# Side-chain substitutions in a nanobody against a MarR-family regulator

The target is a DNA-binding transcriptional regulator of the MarR family, from Pseudomonadota. Its site comprises two helical stretches, each combining charged and small nonpolar side chains.

Target sequence: METLAFSLMDVASLLEKRFDRSLSAVRGVSLGEYRLLRSLSAFPQARATRVDLARAVGLTPSAVTRALKPLEKLGFVTTEKSDRDARQSLAKLAPAGETLLSDAAGVVADVAAGLPQTTVTVEQLDALYRGLGGQSRQKSEVAA

Starting nanobody sequence: EVQLVESGGGLVQAGGSLRLSCVASGITIENNMMAWYRQPPGNERDWVATIGRRRIYYADSVKGRFTVSRDNAKNTLYLQMNSLEPEDTATYYCWDIDDDIWGQGTLVTVSS

In silico complex, binder last:
């Protein structure tokens, strides 16, 4: 079991490097930023509280806030007040962020096309993910 | 030994054209994601173009003027640069993204 766990971590590290390299090179976006924007785009009207977004991506609300700051500065995300509670703020994917996400998705597909064939299935990984206390994931995050 | 060697740089007048070559040895680049970067004097490296497995991507500043291509028989990546401008002056680098291997660069100088 120990060997399997470290092998999974090593494979994940190699996968992250491949995606991060290409995304950074072509679009100047990290893999982490891409995944955050993609998760935000999956919410209704591409808007979410930082708490809800954090839950969706497996981060703390403070980590999401820190990750969103540079994206807001670059114009990819904006902040809006909630229609239901004016004291509550929502992160929203801006038009520039939609364009970045669409362009980055092409880069992700290019990287994925070069990955080696494998007998490992999404179902096997999902079973392990749930066994480790993971919550259900959005299908697009699993596919990335 | 694995290496990428760029060539084709030089001095050219504005409006002119150059073709850069990046010859790979020790690896086959046919199915690799490959990129061109440039470093203007005194500045950081800027992305120019990437040839992916499915698509070719260009920076906005070079789109329509630069074309990336690959000759698999010669294991060579090309950058055709047309309508050159003084701001295109830089050292141009070839990068094998999949293998994380950089060339040593070739200098392009565009005079006004």
């Amino acid at each position: 079991m120990e060997t399997l766990a470290f092998s999974l971590m090593d494979v994940a590290s190699l996968l992250e490097k491949r995606f991060d390299r290409s995304l950074s090179a072509v679009r100047g976006v990290s893999l982490g930023e891409y995944r955050l924007l993609r998760s935000l785009s999956a919410f209704p009207q591409a808007r979410a509280t930082r708490v809800d977004l954090a839950r969706a991506v497996g981060l703390t609300p403070s980590a999401v806030t820190r990750a969103l700051k540079p994206l807001e500065k670059l114009g990819f995300v904006t902040t809006e007040k909630s229609d239901r509670d004016a004291r509550q703020s929502l992160a929203k994917l801006a038009p520039a962020g939609e364009t970045l996400l669409s362009d980055a998705a092409g880069v992700v597909a290019d990287v994925a096309a070069g990955l080696p064939q494998t007998t490992v299935t999404v179902e096997q990984l999902d079973a392990l993910y749930r066994g480790l206390g993971g919550q259900s994931r959005q299908k697009s995050e699993v596919a990335a | 030994e694995v290496q990428l060697v760029e060539s084709g740089g030089g001095l050219v007048q504005a409006g002119g054209s150059l073709r850069l070559s990046c010859v790979a040895s020790g690896i086959t680049i046919e199915n690799n994601m490959m990129a061109w970067y440039r470093q203007p004097p005194g500045n950081e490296r800027d992305w120019v173009a990437t040839i992916g497995r499915r698509r070719i991507y260009y920076a906005d500043s070079v789109k329509g003027r630069f074309t990336v291509s690959r000759d698999n028989a010669k294991n060579t990546l090309y950058l055709q640069m047309n309508s050159l401008e003084p701001e295109d002056t830089a050292t141009y680098y070839c990068w094998d993204i999949d293998d994380d291997i950089w060339g040593q660069g070739t200098l392009v100088t565009v005079s006004s």

All structures and binding outcomes here are computed, not measured. Numbering runs sequentially along each chain, without an antibody numbering scheme.

The nanobody's CDR3 loop and framework meet the target stretch from Arg18 to Arg27, while CDR2 mainly meets Gly106 to Gly114. Each variant is built on the running best, initially the starting design, and compared with it.

1. The first variant changes methionine 33 to tyrosine (CDR1), tyrosine 57 to asparagine (CDR2) and isoleucine 97 to tryptophan (CDR3). Met33 touches target Ser22, Asp110 and Val111; Tyr57 contacts target Val26, Gly106, Val107 and Asp110; Ile97 touches target Arg21 and Ser22. This binder is predicted to stick far less well than the running best. No reliable pose emerges, and the three effects cannot be separated.

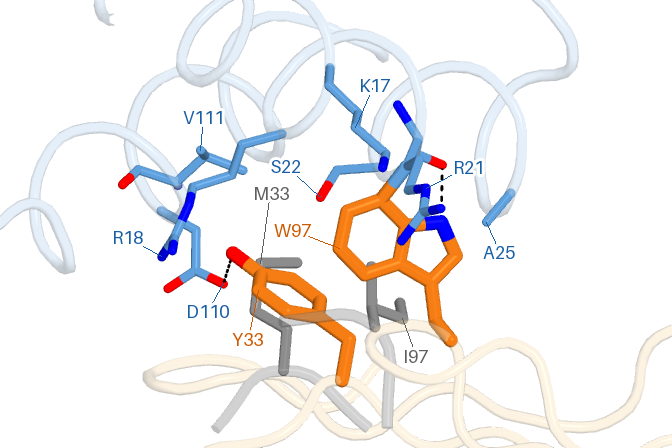
Binder Ile97 to Trp and Met33 to Tyr near target Arg21, Ser22 and Val111, with old side chains gray, new ones orange and target residues blue. Each close-up shows one of several predicted models, with close polar atoms joined by dashes; some don't hold up in repeat predictions, and the text doesn't count them.

2. In CDR3, isoleucine 97 changes to asparagine, aspartate 99 to tyrosine and aspartate 100 to asparagine. Ile97 and Asp100 rest against target Arg21, which Asp99 only grazes. The variant is predicted to lower affinity. Asn97 gains a hydrogen bond to target Ser22, but binder Tyr57 loses one to the backbone of target Val107. Removing acids near an arginine, or losing nonpolar packing, may be the cost.

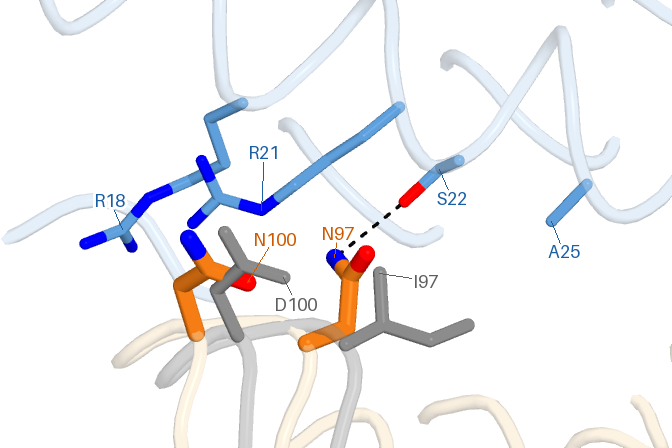
Binder Ile97 to Asn and Asp100 to Asn near target Arg21 and Ser22.

3. Threonine 50, which touches target Val26 from CDR2, changes to isoleucine. Beside target Arg21, isoleucine 97 changes to valine and aspartate 100 to glycine. The predicted change in binding is a decrease. The placement is uncertain, though trimming two side chains plausibly leaves that arginine less supported.

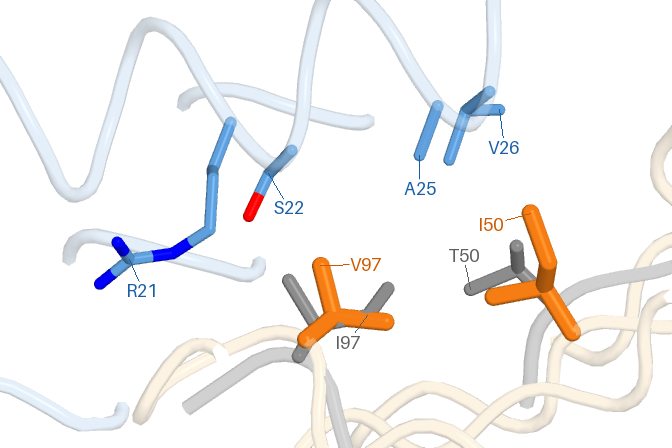
Binder Ile97 to Val and Thr50 to Ile near target Arg21 and Val26.

4. Arginine 55, a CDR2 residue that only brushes target Asp103, Gly106 and Asp110, changes to aspartate. The substitution is predicted to help binding and joins the running best. The backbone of Asp55 hydrogen-bonds to target Asp110, and binder Asp98 now touches target Arg18, although Met33 and Tyr57 lose some contacts. Charge pairing does not explain the gain, since two acids now sit close together; a better-seated loop might.

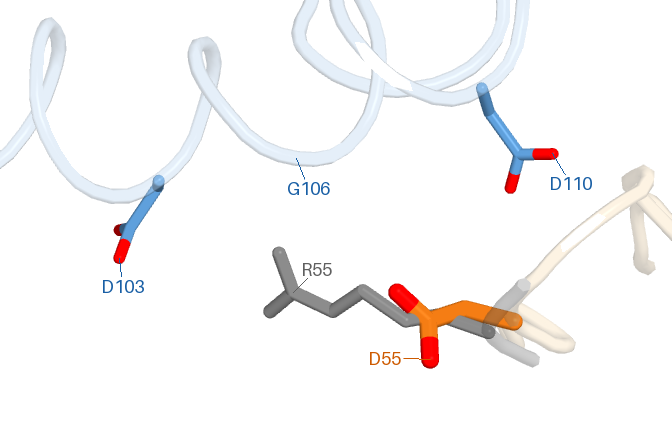
Binder Arg55 to Asp near target Asp103, Gly106 and Asp110.

5. Arginine 53 changes to tyrosine, aspartate 98 to asparagine and aspartate 99 to asparagine. Arg53, in CDR2, hydrogen-bonds to target Asp110, covers Ala113 and Gly114, and approaches Arg18. Asp98 contacts target Arg18 and Arg21, while Asp99 is peripheral. The combination is predicted to strengthen binding, and all three substitutions carry forward. Tyr53 keeps its backbone bond to target Asp110 and covers the same small residues, while both asparagines preserve their predecessors' contacts. Relief of repulsion from target Arg18 may contribute, but no substitution can be credited alone.

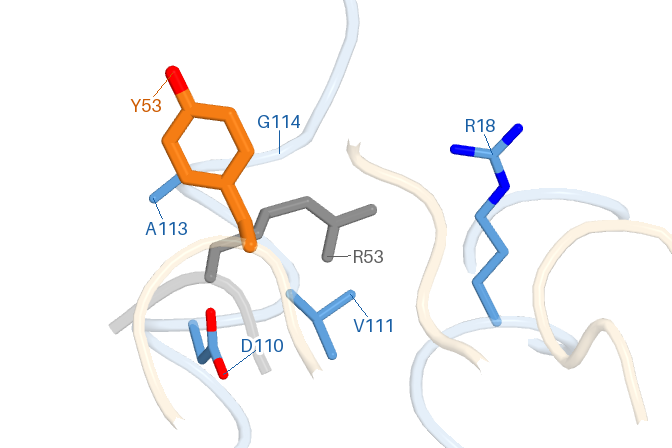
Binder Arg53 to Tyr near target Arg18, Asp110, Ala113 and Gly114.

6. Aspartate 100, now forming a salt bridge with target Arg21, changes to arginine. This binder is expected to stick far less well than the running best. It has no dependable pose, probably because attraction to the target arginine becomes repulsion.

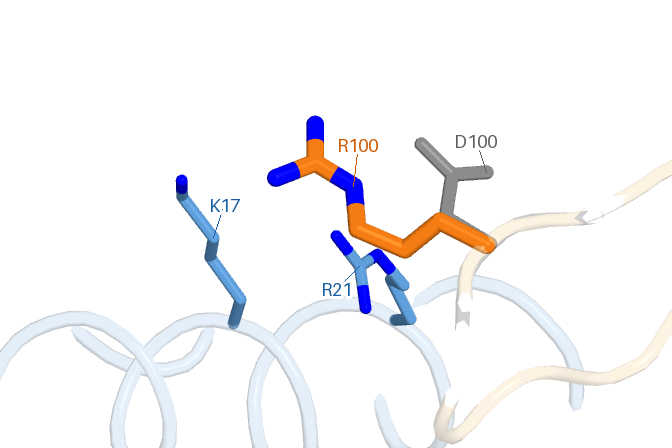
Binder Asp100 to Arg, overlaid on the earlier pose, near target Lys17 and Arg21.

7. Tyrosine 53 changes to phenylalanine, aspartate 55 to threonine and asparagine 98 to glutamate. Tyr53 and Asp55 bond through their backbones to target Asp110, and Asn98 contacts target Arg18 and Arg21. The variant is predicted to lower affinity sharply. Phe53 keeps the tyrosine's contacts and Glu98 gains a salt bridge with target Arg18, but Thr55 loses its backbone bond. That loss may outweigh the new charge pair.

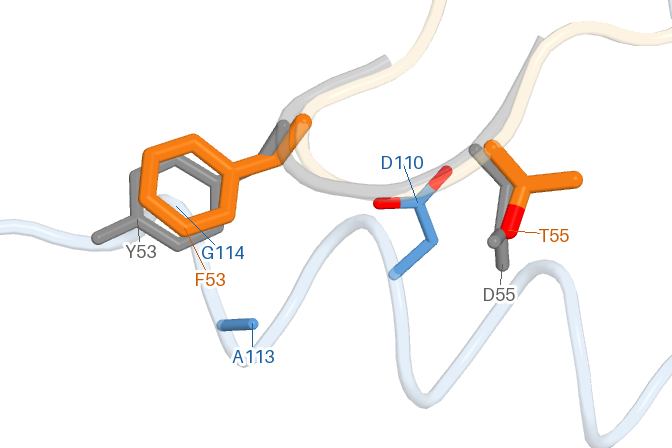
Binder Tyr53 to Phe and Asp55 to Thr near target Asp110, Ala113 and Gly114.

8. Glycine 52, in CDR2 and just within reach of target Asp110, changes to aspartate. The computed change in binding is a large decrease. No reliable pose is found. A side chain here may crowd the loop, and an acid could also repel the target aspartate.

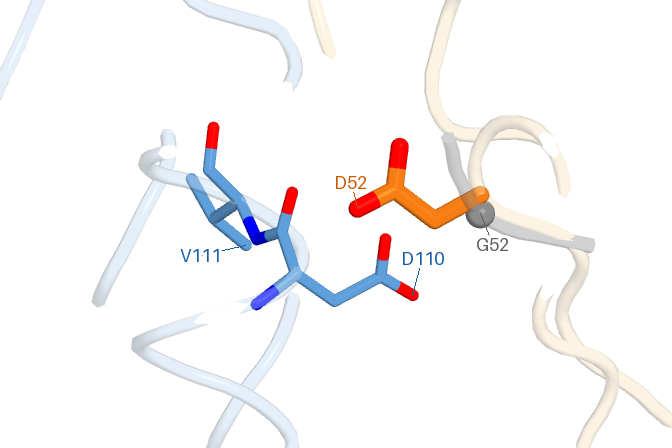
Binder Gly52 to Asp, overlaid on the earlier pose, near target Asp110 and Val111.

9. Tyrosine 57 changes to histidine. The tyrosine lies against target Val26 and Val107 and hydrogen-bonds to Asp110. The substitution is predicted to hinder binding severely. His57 retains only the contact with target Val26, suggesting that the smaller ring cannot span both helical stretches.

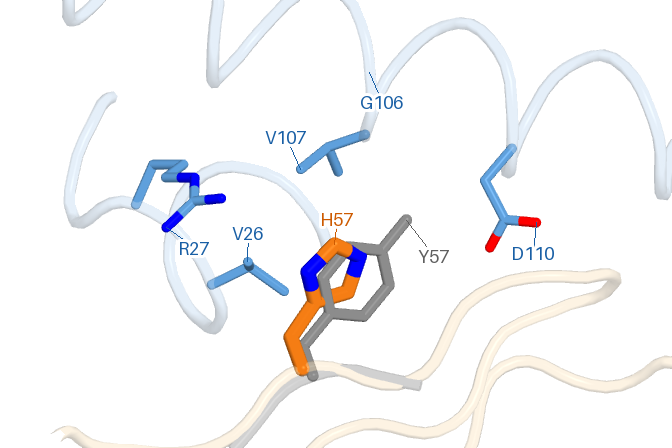
Binder Tyr57 to His near target Val26, Val107 and Asp110.

10. Tyrosine 53, over target Ala113 and Gly114, changes to phenylalanine. Tyrosine 57, which links the two stretches, changes to asparagine, and asparagine 99, at the fringe of target Arg21, to phenylalanine. The combination is predicted to weaken binding greatly. Phe53 preserves its contacts and Phe99 makes no lasting ones. Asn57, like histidine, reaches only target Val26, making it the likeliest cause.

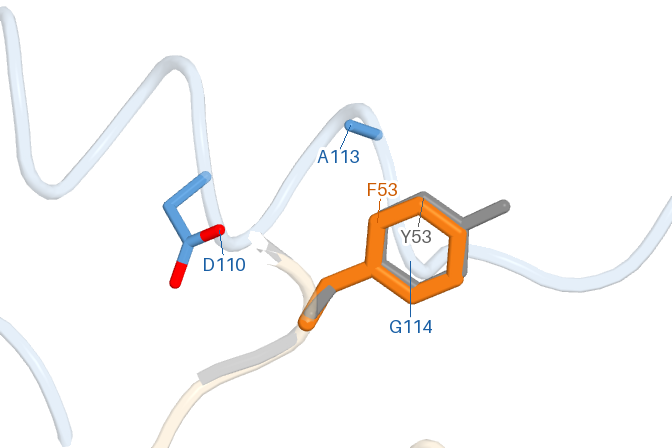
Binder Tyr53 to Phe near target Asp110, Ala113 and Gly114.

11. Aspartate 55, bonded to target Asp110, changes to serine. Asparagine 98, against target Arg18 and Arg21, changes to aspartate, and the peripheral asparagine 99 also changes to aspartate. This binder is predicted to stick much more weakly than the running best. Asp98 forms a salt bridge with target Arg18, but positions 55 and 98 both lose their backbone hydrogen bonds. Again, the added charge pair apparently fails to compensate.

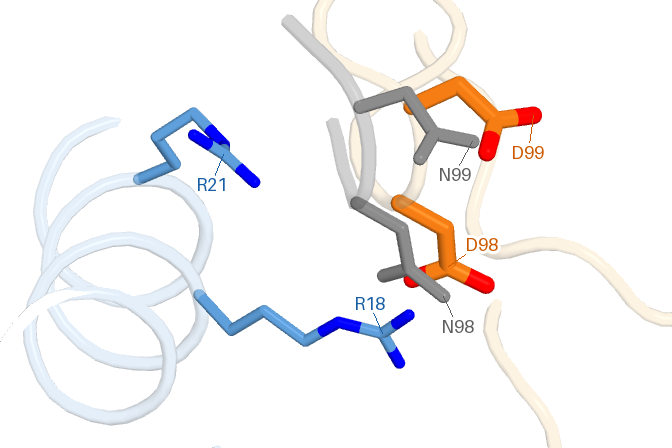
Binder Asn98 to Asp and Asn99 to Asp near target Arg18 and Arg21.

12. Near target Asp110, glycine 52 changes to lysine and aspartate 55 to lysine. Asparagine 98, touching target Arg18, changes to glutamate. The variant is predicted to lower affinity greatly. Despite the complementary charges, its placement is unresolved. Lack of room at position 52 would fit both this result and variant 8, although the other substitutions may contribute.

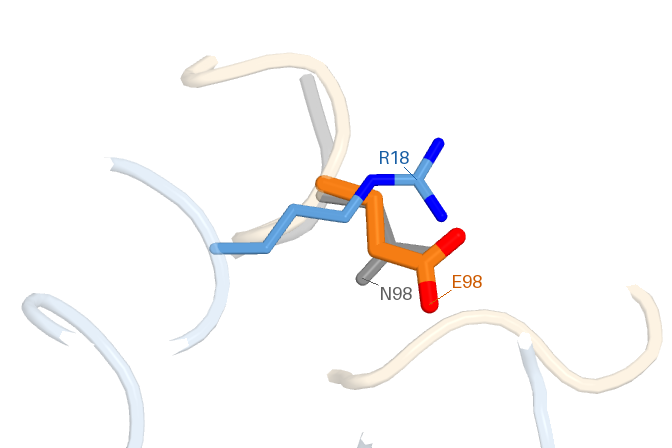
Binder Asn98 to Glu, overlaid on the earlier pose, near target Arg18.

13. Aspartate 55, whose backbone bonds to target Asp110 while its charge lies close by, changes to glutamate. The predicted change in binding is essentially none, so Asp55 stays. Glu55 keeps the bond without the close approach of like charges. This suggests that the bond matters more than the repulsion, although the contacts do not explain why only the acids tried here support it.

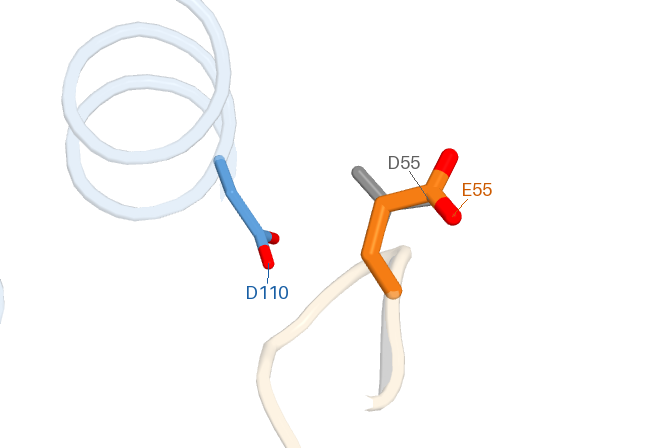
Binder Asp55 to Glu near target Asp110.

14. Asparagine 98, which touches target Arg18 and bonds through its backbone to target Arg21, changes to tyrosine. The substitution is predicted to be roughly binding-neutral and is not retained. Tyr98 preserves both interactions, and binder Met33 regains contact with target Ser22. The position appears to have room for a ring without profiting from it.

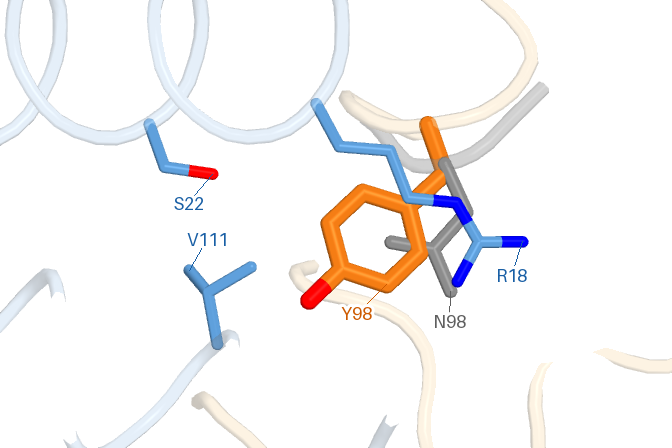
Binder Asn98 to Tyr near target Arg18 and Ser22.

15. Isoleucine 97, which rests on target Arg21 and bonds to it through the backbone, changes to tyrosine. The substitution is predicted to weaken binding. Tyr97 adds contacts with target Ser22 and Ala25, but neighboring Asn98 loses its backbone bond to target Arg21. The ring may gain contact at the price of displacing the loop.

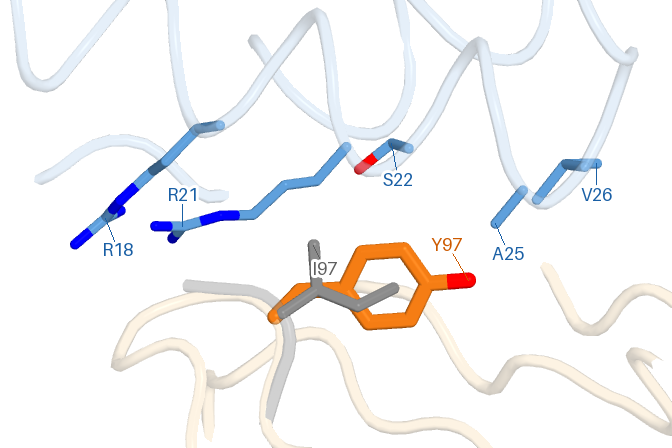
Binder Ile97 to Tyr near target Arg21, Ser22 and Ala25.

16. Tyrosine 53, over target Ala113 and Gly114, changes to arginine. Asparagine 98, against target Arg18, changes to glutamine, and aspartate 100, paired with target Arg21, to valine. This binder is expected to stick far less well than the running best. No trustworthy pose results; losing the salt bridge and returning a positive charge near target Arg18 could both contribute.

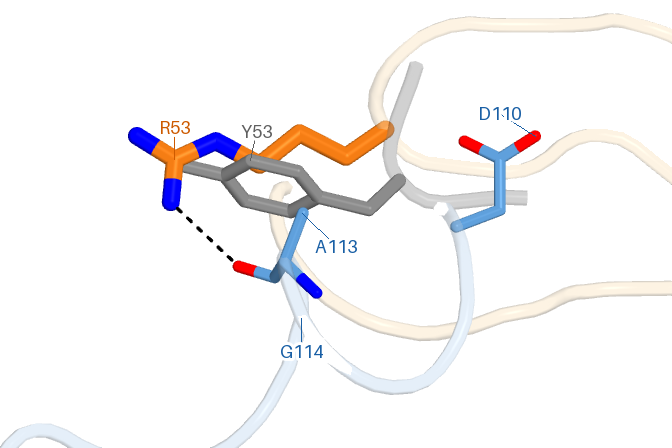
Binder Tyr53 to Arg near target Asp110, Ala113 and Gly114.

17. Isoleucine 97, against target Arg21, changes to tryptophan, this time alone. The variant is predicted to lower affinity sharply. It has no dependable pose, consistent with an even larger ring disturbing CDR3 more than tyrosine does.

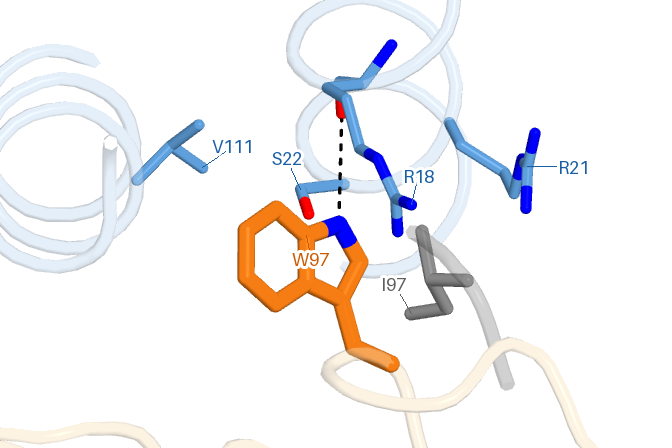
Binder Ile97 to Trp near target Arg18, Arg21 and Ser22.

The best design overall is variant 5, carrying Tyr53, Asp55, Asn98 and Asn99. It is predicted to bind far better than the starting nanobody, with moderate confidence in the modelled interface.

Final sequence: EVQLVESGGGLVQAGGSLRLSCVASGITIENNMMAWYRQPPGNERDWVATIGYRDIYYADSVKGRFTVSRDNAKNTLYLQMNSLEPEDTATYYCWDINNDIWGQGTLVTVSS

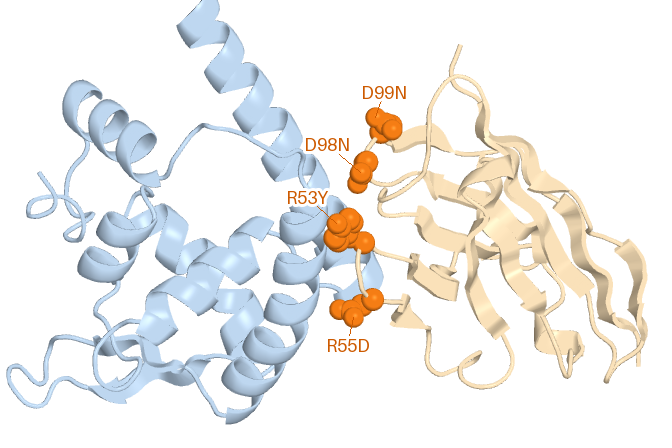
The whole final complex, with the target pale blue, the binder pale orange and side chains that differ from the start as orange spheres.

The predictions favor a binder that holds both target Asp110 and target Arg21. Around the aspartate, they favor backbone hydrogen bonds from binder positions 53 to 55, with aspartate or glutamate at 55 and glycine at 52. Tyrosine at 53 suits the small target residues Ala113 and Gly114, although it is never tested alone. Tyrosine at 57 reaches target Val26, Val107 and Asp110 together, while binder Trp47 and Thr50 also cover target Val26.

Around the arginine, the predictions favor packing from binder Trp95, isoleucine at 97, a salt-bridging aspartate at 100, and backbone bonds from 97 and 98. Position 98 accepts asparagine or tyrosine, and 99 makes little contact. They disfavor charged side chains at 52, shorter ones at 57, large rings at 97, a positive charge at 100, and combinations that gain a salt bridge while giving up backbone hydrogen bonds.